Mutations in a minibinder against an endonuclease

The starting design is a 67-residue minibinder that lays its first two helices against an endonuclease. The structures and the changes in binding described here all come from computation, not measurement.

Target sequence: MYEIPPITKHVWSSTHRILKNGDMVPNNGERSTLVTQGVYVIDHIPTGKFIIGQSRTVSAEVDKHIALLKTGRHPNKILQRQYSGYNMDLRMIEIPASNSKEAKKIEAQIRASNTTDYCLLN

Starting binder: MSNREVADRYVEMWEEEVRRYGHRAAHMALVLLELVLPYLSPEDREDVRRMIRRAKAEEERARRAAQ

The two are predicted to dock like this:
């Protein structure tokens, strides 16, 4: 019987801090690697509140969120408040996926793992 | 990087976030750890599950103390 090889491809993540000007800086010397297809999380580290999504072009989707935050127009009022607030510690986490089905599965697993409704914002 | 090394990286993330922001803030690191479990050997999976259980117990204790 042929086993599916052990894979690291969709559990690897790329982590960035989001600055007040909207720039994203790799966390603690991590390699800056572009994630094309996969899952993204934008979280407010001190409170654990986050949004999650999946896309074929994660970086483009994250850029749209950042643009909305920078202009005060983000539809999630809680996330907008966190970005605009005094103690802004926002982070972006990207998890690569090989295809849309895998990305949706990872997103669903993260949503299901959330044990409190007040952490997940979307 | 191996799947065990990925799990160890998320444990480090959890430890740092607990140190800086407290147990309530480290939720996402535990979620990421749970994503790795299916890809670990049986031995590593057992180790990581034990770490997650301990971390969740500490998180719960911290949540009660904050109320």
């Amino acid at each position: 019987m042929y086993e599916i090889p052990p894979i690291t491809k969709h559990v690897w993540s790329s982590t960035h801090r989001i600055l007040k000007n909207g720039d994203m800086v790799p966390n603690n010397g991590e390699r800056s690697t572009l994630v094309t297809q996969g899952v993204y999380v934008i979280d407010h580290i001190p409170t654990g509140k986050f949004i999650i999504g999946q896309s074929r072009t994660v970086s483009a989707e994250v850029d749209k969120h950042i643009a909305l935050l920078k202009t005060g127009r983000h539809p999630n009022k809680i996330l907008q408040r966190q970005y605009s607030g005094y103690n802004m510690d926002l982070r972006m986490i990207e998890i690569p996926a090989s295809n849309s089905k895998e990305a949706k599965k990872i997103e669903a697993q993260i949503r299901a793992s959330n044990t409190t409704d007040y952490c997940l914002l979307n | 990087m191996s799947n065990r090394e990925v799990a160890d990286r998320y444990v480090e993330m959890w430890e740092e976030e607990v140190r800086r922001y407290g147990h309530r803030a480290a939720h996402m690191a535990l979620v990421l750890l749970e994503l790795v479990l299916p890809y670990l050997s049986p031995e590593d999976r057992e180790d990581v599950r034990r770490m997650i259980r301990r971390a969740k117990a500490e998180e719960e204790r911290a949540r009660r103390a904050a109320q």

Binder helix 1 makes largely polar contacts: its R9 and E17 form salt bridges with target E30 and R91, and its Y21 rests on target I45 and P46 while hydrogen bonding to D89. Helix 2 is more hydrophobic, setting M28, V31 and L35 against a target surface that includes V41, F50 and I110. Each variant is built on the current lead, initially this design, and compared with it. Mutations always refer to the binder.

With R9M/E17V, predicted affinity about matches the current lead. Both salt bridges disappear, leaving the methionine only grazing target E30 and the valine only grazing target I45 and R91. These charge pairs seem to contribute little net binding.

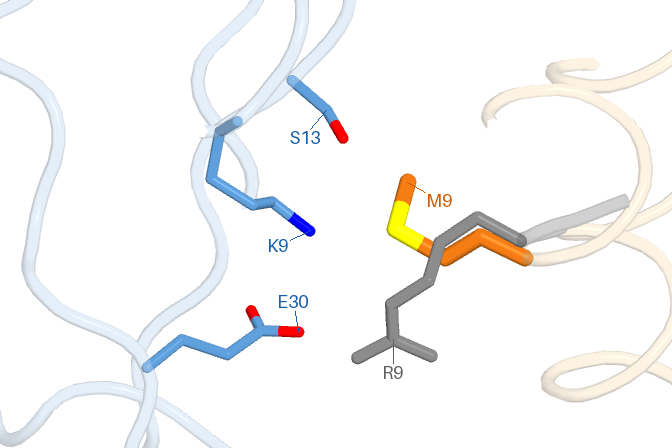
R9M near target K9, S13 and E30, with the old side chain gray, the new one orange and target residues blue. In every panel, a dashed line is a polar contact in that particular model; the text follows the consensus of the predictions, so the two can differ.

The complex bearing Y21S/E34L is predicted to be looser. Serine hardly reaches target I45 and P46 and loses the hydrogen bond to D89, while binder position 34 only brushes target S113 before and after. Losing the tyrosine is the likelier cause.

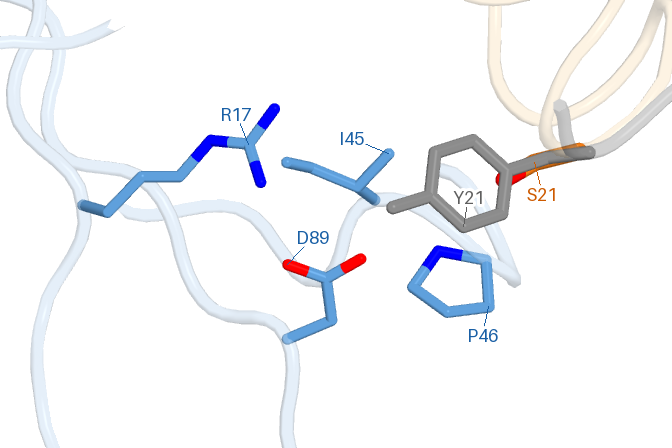
Y21S beside target I45, P46 and D89.

Carrying N3W/Y21K, the binder is expected to engage the target less readily. Binder position 3 gives up its hydrogen bond to the target I7 backbone and settles against target I4 and W12. The lysine keeps target I45 and forms a salt bridge with D89, but leaves P46. The new contacts apparently do not repay the losses.

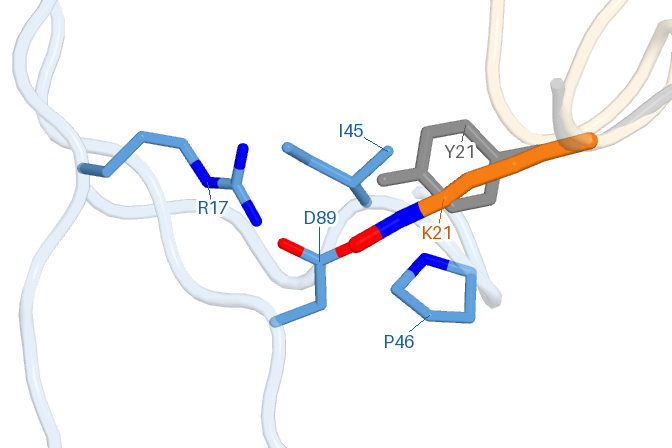
Y21K beside target R17, I45, P46 and D89.

Y21H/M28K makes little difference to predicted binding. Histidine keeps a ring on target I45 and P46, though without the D89 hydrogen bond. Lysine trades hydrophobic contact with target V41 and F50 for a salt bridge to D43, close to the like charge of R91. Gains and losses may cancel, and neither mutation is kept.

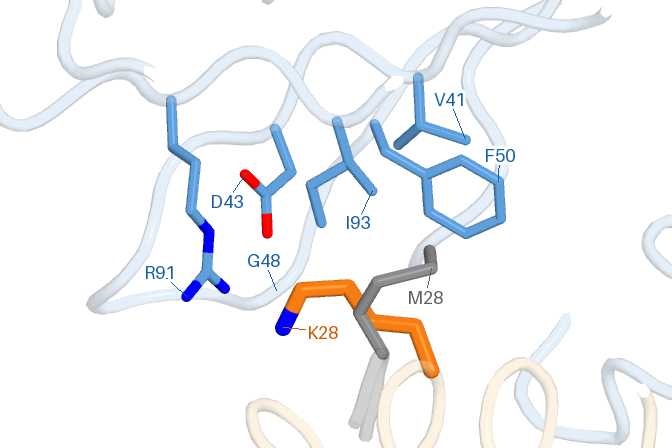
M28K among target V41, D43, F50 and R91.

With Y21Q/L35K, predicted affinity falls sharply. The binder cannot be placed reliably, so its new contacts are unknown. The pair removes the ring from target I45 and P46 and puts a charge where leucine lay against target Q109 and I110, either of which could be costly.

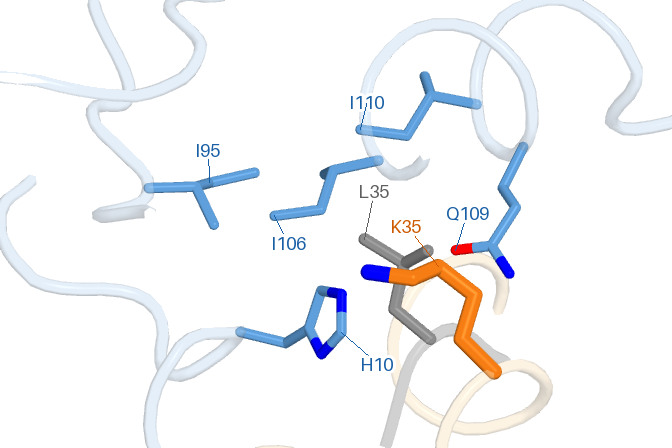
L35K with target I106, Q109 and I110.

The complex bearing E17N/M28I is predicted to be tighter, and this variant becomes the current lead. Asparagine drops the salt bridge to target R91, and isoleucine stays on target F50. Elsewhere, binder M13 now meets target R91 and I93, and binder R24 reaches target Y118. The stiffer, branched isoleucine may seat the helices better, but neither mutation is tested alone.

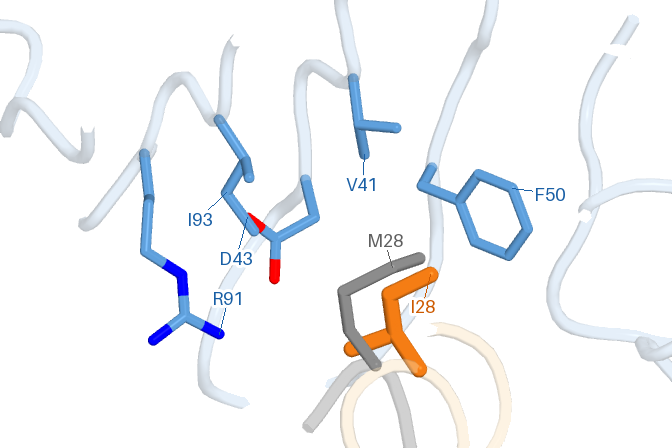
M28I among target V41, F50 and I93.

Carrying Y21M/A25N, the binder is expected to engage far less readily, and no dependable placement emerges. In the current lead, binder Y21 and A25 cover target I45, P46 and T47. A flexible chain and a larger polar group may fit this stretch less well than a ring and a methyl group.

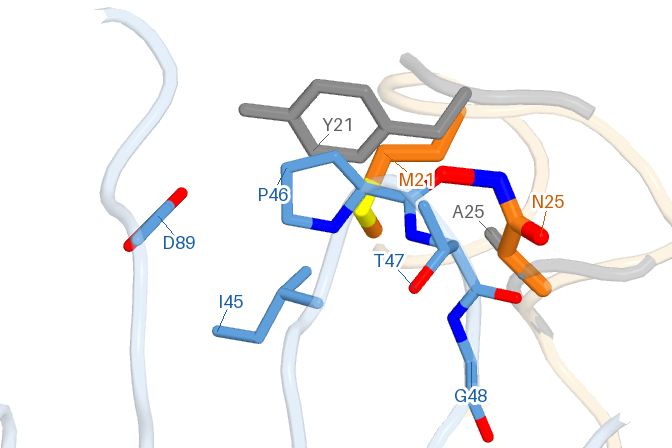
Y21M/A25N with target I45, P46 and T47.

N17W/A25L makes predicted binding much weaker, again with no trustworthy model of the complex. Binder N17 previously only skimmed target I45 and R91, while binder A25 sat against target T47. Both replacements are much larger, so crowding is a plausible explanation.

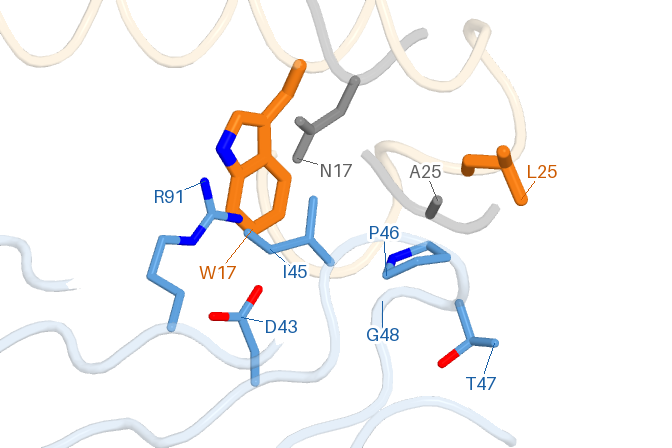
N17W/A25L laid onto the earlier design's pose, near target I45, T47 and R91.

With A25G/H27N, computed affinity drops steeply. Binder H27 had touched target N114, T116 and C119 and hydrogen bonded to the T115 backbone. Asparagine holds none of these steadily, glycine loses target T47, and the binder shifts. The histidine may anchor this target loop, although glycine could also destabilize binder helix 2.

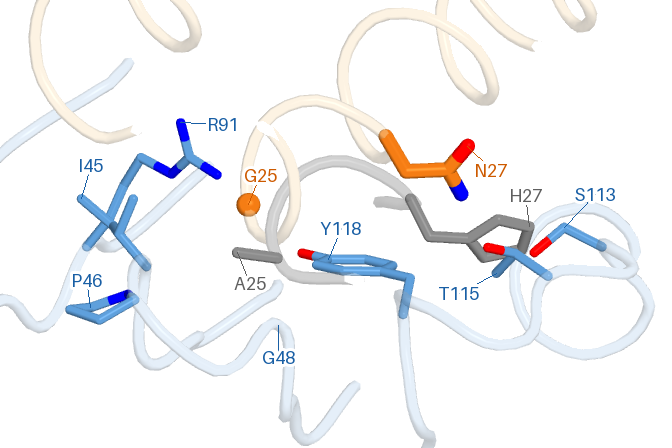
A25G/H27N with target P46, T115 and Y118.

The complex bearing V31W/L32M is predicted to be much looser. Tryptophan retains target I110 and S113, adds F50 and hydrogen bonds to T115. However, binder position 32 moves from target I93 and I110 to I95, and binder M13 and R24 lose their packing. The large indole may gain local contacts at the expense of the wider fit.

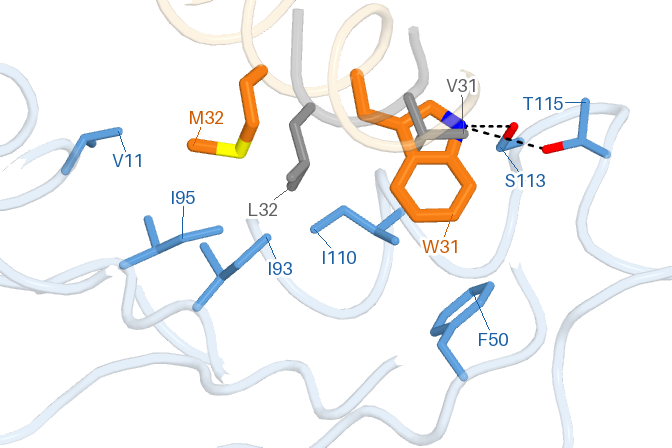
V31W/L32M among target F50, I93, I95, I110 and T115.

Carrying M13S/L32I, the binder is expected to associate far less readily. Serine loses methionine's contacts with target R91 and I93, and isoleucine lies on target I95 rather than I93 and I110. Both mutations thus withdraw from target I93, suggesting that covering this hydrophobic patch matters.

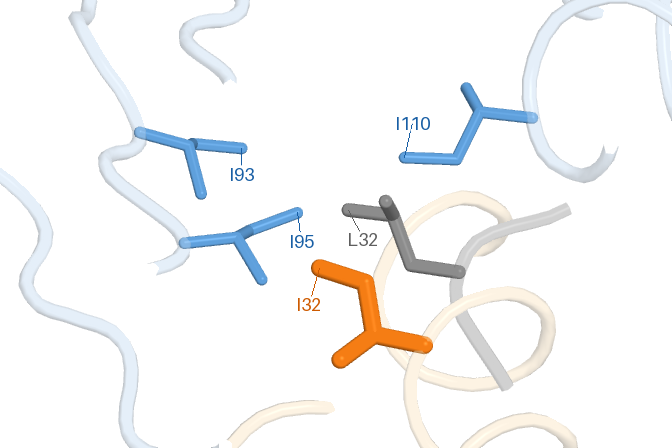
L32I beside target I93, I95 and I110.

R9M/L32Q makes modelled binding much weaker. The salt bridge to target E30 goes, and glutamine abandons target I93 and I110 to hydrogen bond with S13. Since R9M was tolerated alongside E17V, the likelier problem is a polar amide replacing leucine on a hydrophobic surface.

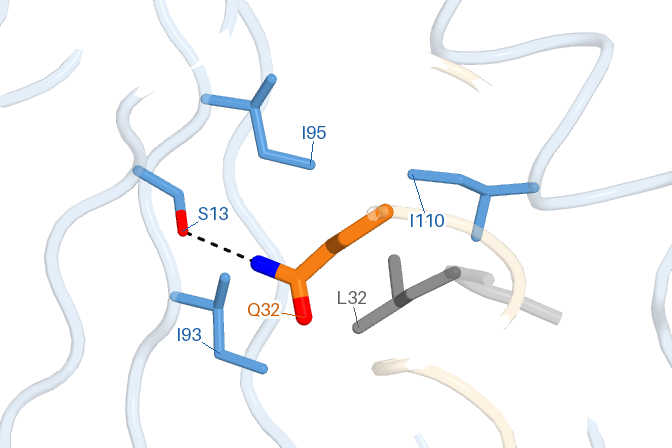
L32Q with target S13, I93 and I110.

With I28A/V31R, predicted affinity is far below the current lead, and the binder's position is uncertain. Alanine shortens the side chain that met target F50, while arginine brings bulk and charge to a site beside target I110, S113 and N114. Both plausibly disrupt the hydrophobic center of the interface.

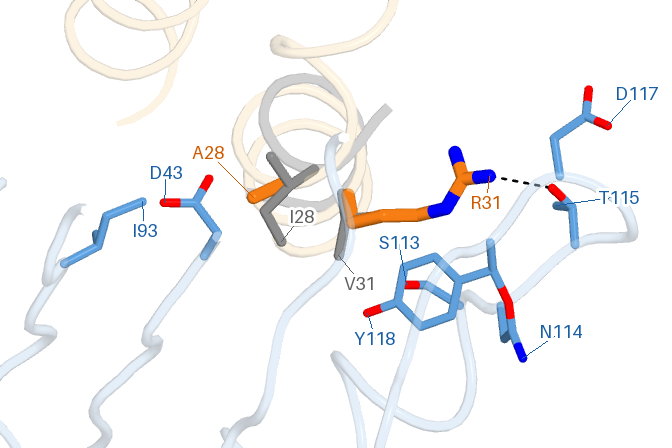
I28A/V31R with target D43, I93, S113 and N114.

The complex bearing Y21H/H27R is computed to be looser. The new histidine keeps target I45 but not P46, and arginine leaves the target T115 backbone and its neighbors for Y118 as the binder shifts. Y21H was tolerated in another pairing, which points tentatively to the loss of binder H27.

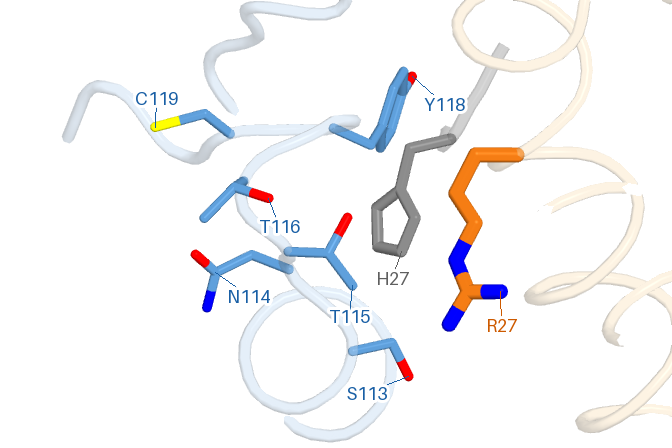
H27R beside target N114, T115, T116 and Y118.

Carrying M13E/Y39Q, the binder is expected to bind about as before, so the current lead stands. Glutamate replaces packing on target R91 and I93 with a salt bridge to R91. Glutamine leaves target V11 for P6 and a hydrogen bond to the I4 backbone. The binder shifts, and these polar contacts may compensate for the lost packing.

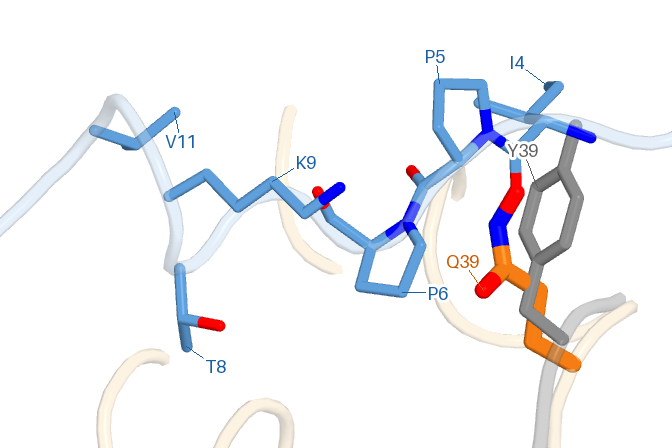
Y39Q near target I4, P6 and V11.

R24Y/L35Y makes predicted binding weaker. Binder position 24 stays against target Y118, whereas tyrosine at binder position 35 keeps target I95 and I106 but loses Q109 and I110. Leucine may fit against this target helix better than a broad, flat ring.

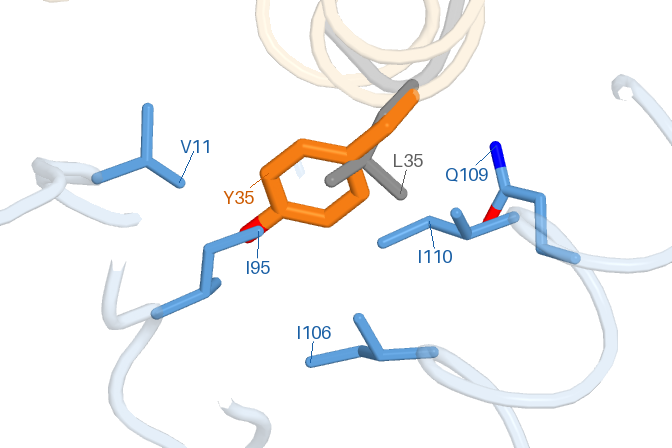
L35Y among target I95, I106, Q109 and I110.

With R24M/V31I, predicted affinity rises, and the variant becomes the current lead. Methionine still lies against target Y118 and adds a hydrogen bond to it through the binder backbone. Isoleucine keeps valine's contacts with target I110, S113 and N114 and also reaches F50. One extra carbon may fill space without tryptophan's bulk, though either mutation could account for the gain.

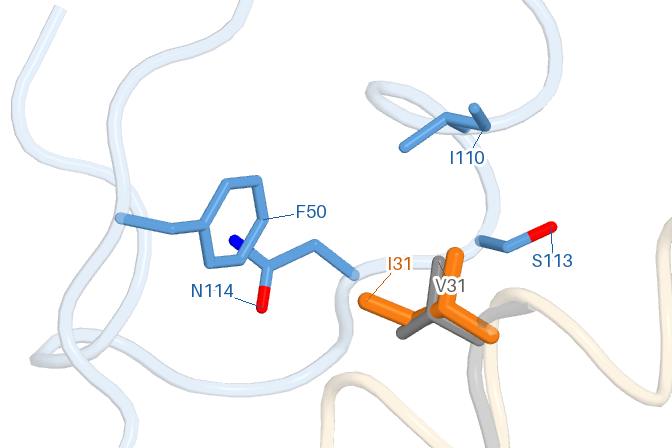
V31I among target F50, I110, S113 and N114.

The best design overall carries E17N/R24M/M28I/V31I. It is predicted to bind far better than the starting design, with a confidently modelled interface.

Final binder: MSNREVADRYVEMWEENVRRYGHMAAHIALILLELVLPYLSPEDREDVRRMIRRAKAEEERARRAAQ

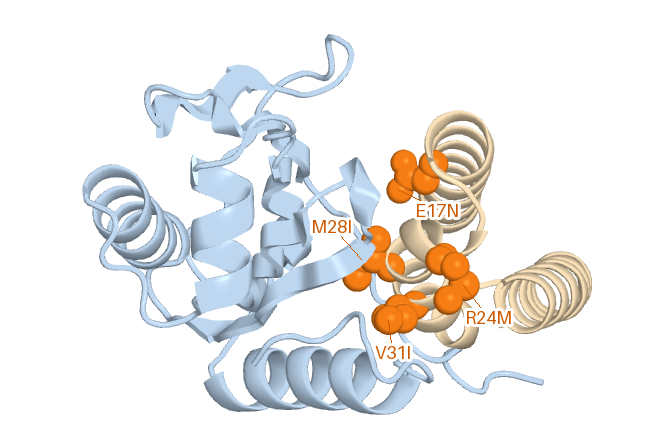
The final complex, with the target pale blue, the binder pale orange and side chains that differ from the start as orange spheres.

The predictions favor a binder whose second helix presents medium-sized aliphatic side chains: isoleucines at 28 and 31 sharing target F50, leucine at 32 on target I93, and leucine at 35 on target I106 and Q109. Around this core, they favor binder H27 against the target loop containing T115, binder M24 on target Y118, a small alanine at binder 25 by target T47, and an aromatic ring at binder 21 over target I45 and P46. The salt bridges from binder positions 9 and 17 appear dispensable, and positions 13 and 39 can accept polar residues that find new partners.

Designs fare worse in the predictions with large aromatics or positive charges at binder 31 or 35, with any tested replacement of binder A25, H27 or L32, or without a ring at binder 21. Because every variant changes two residues, these preferences for individual positions remain inferences.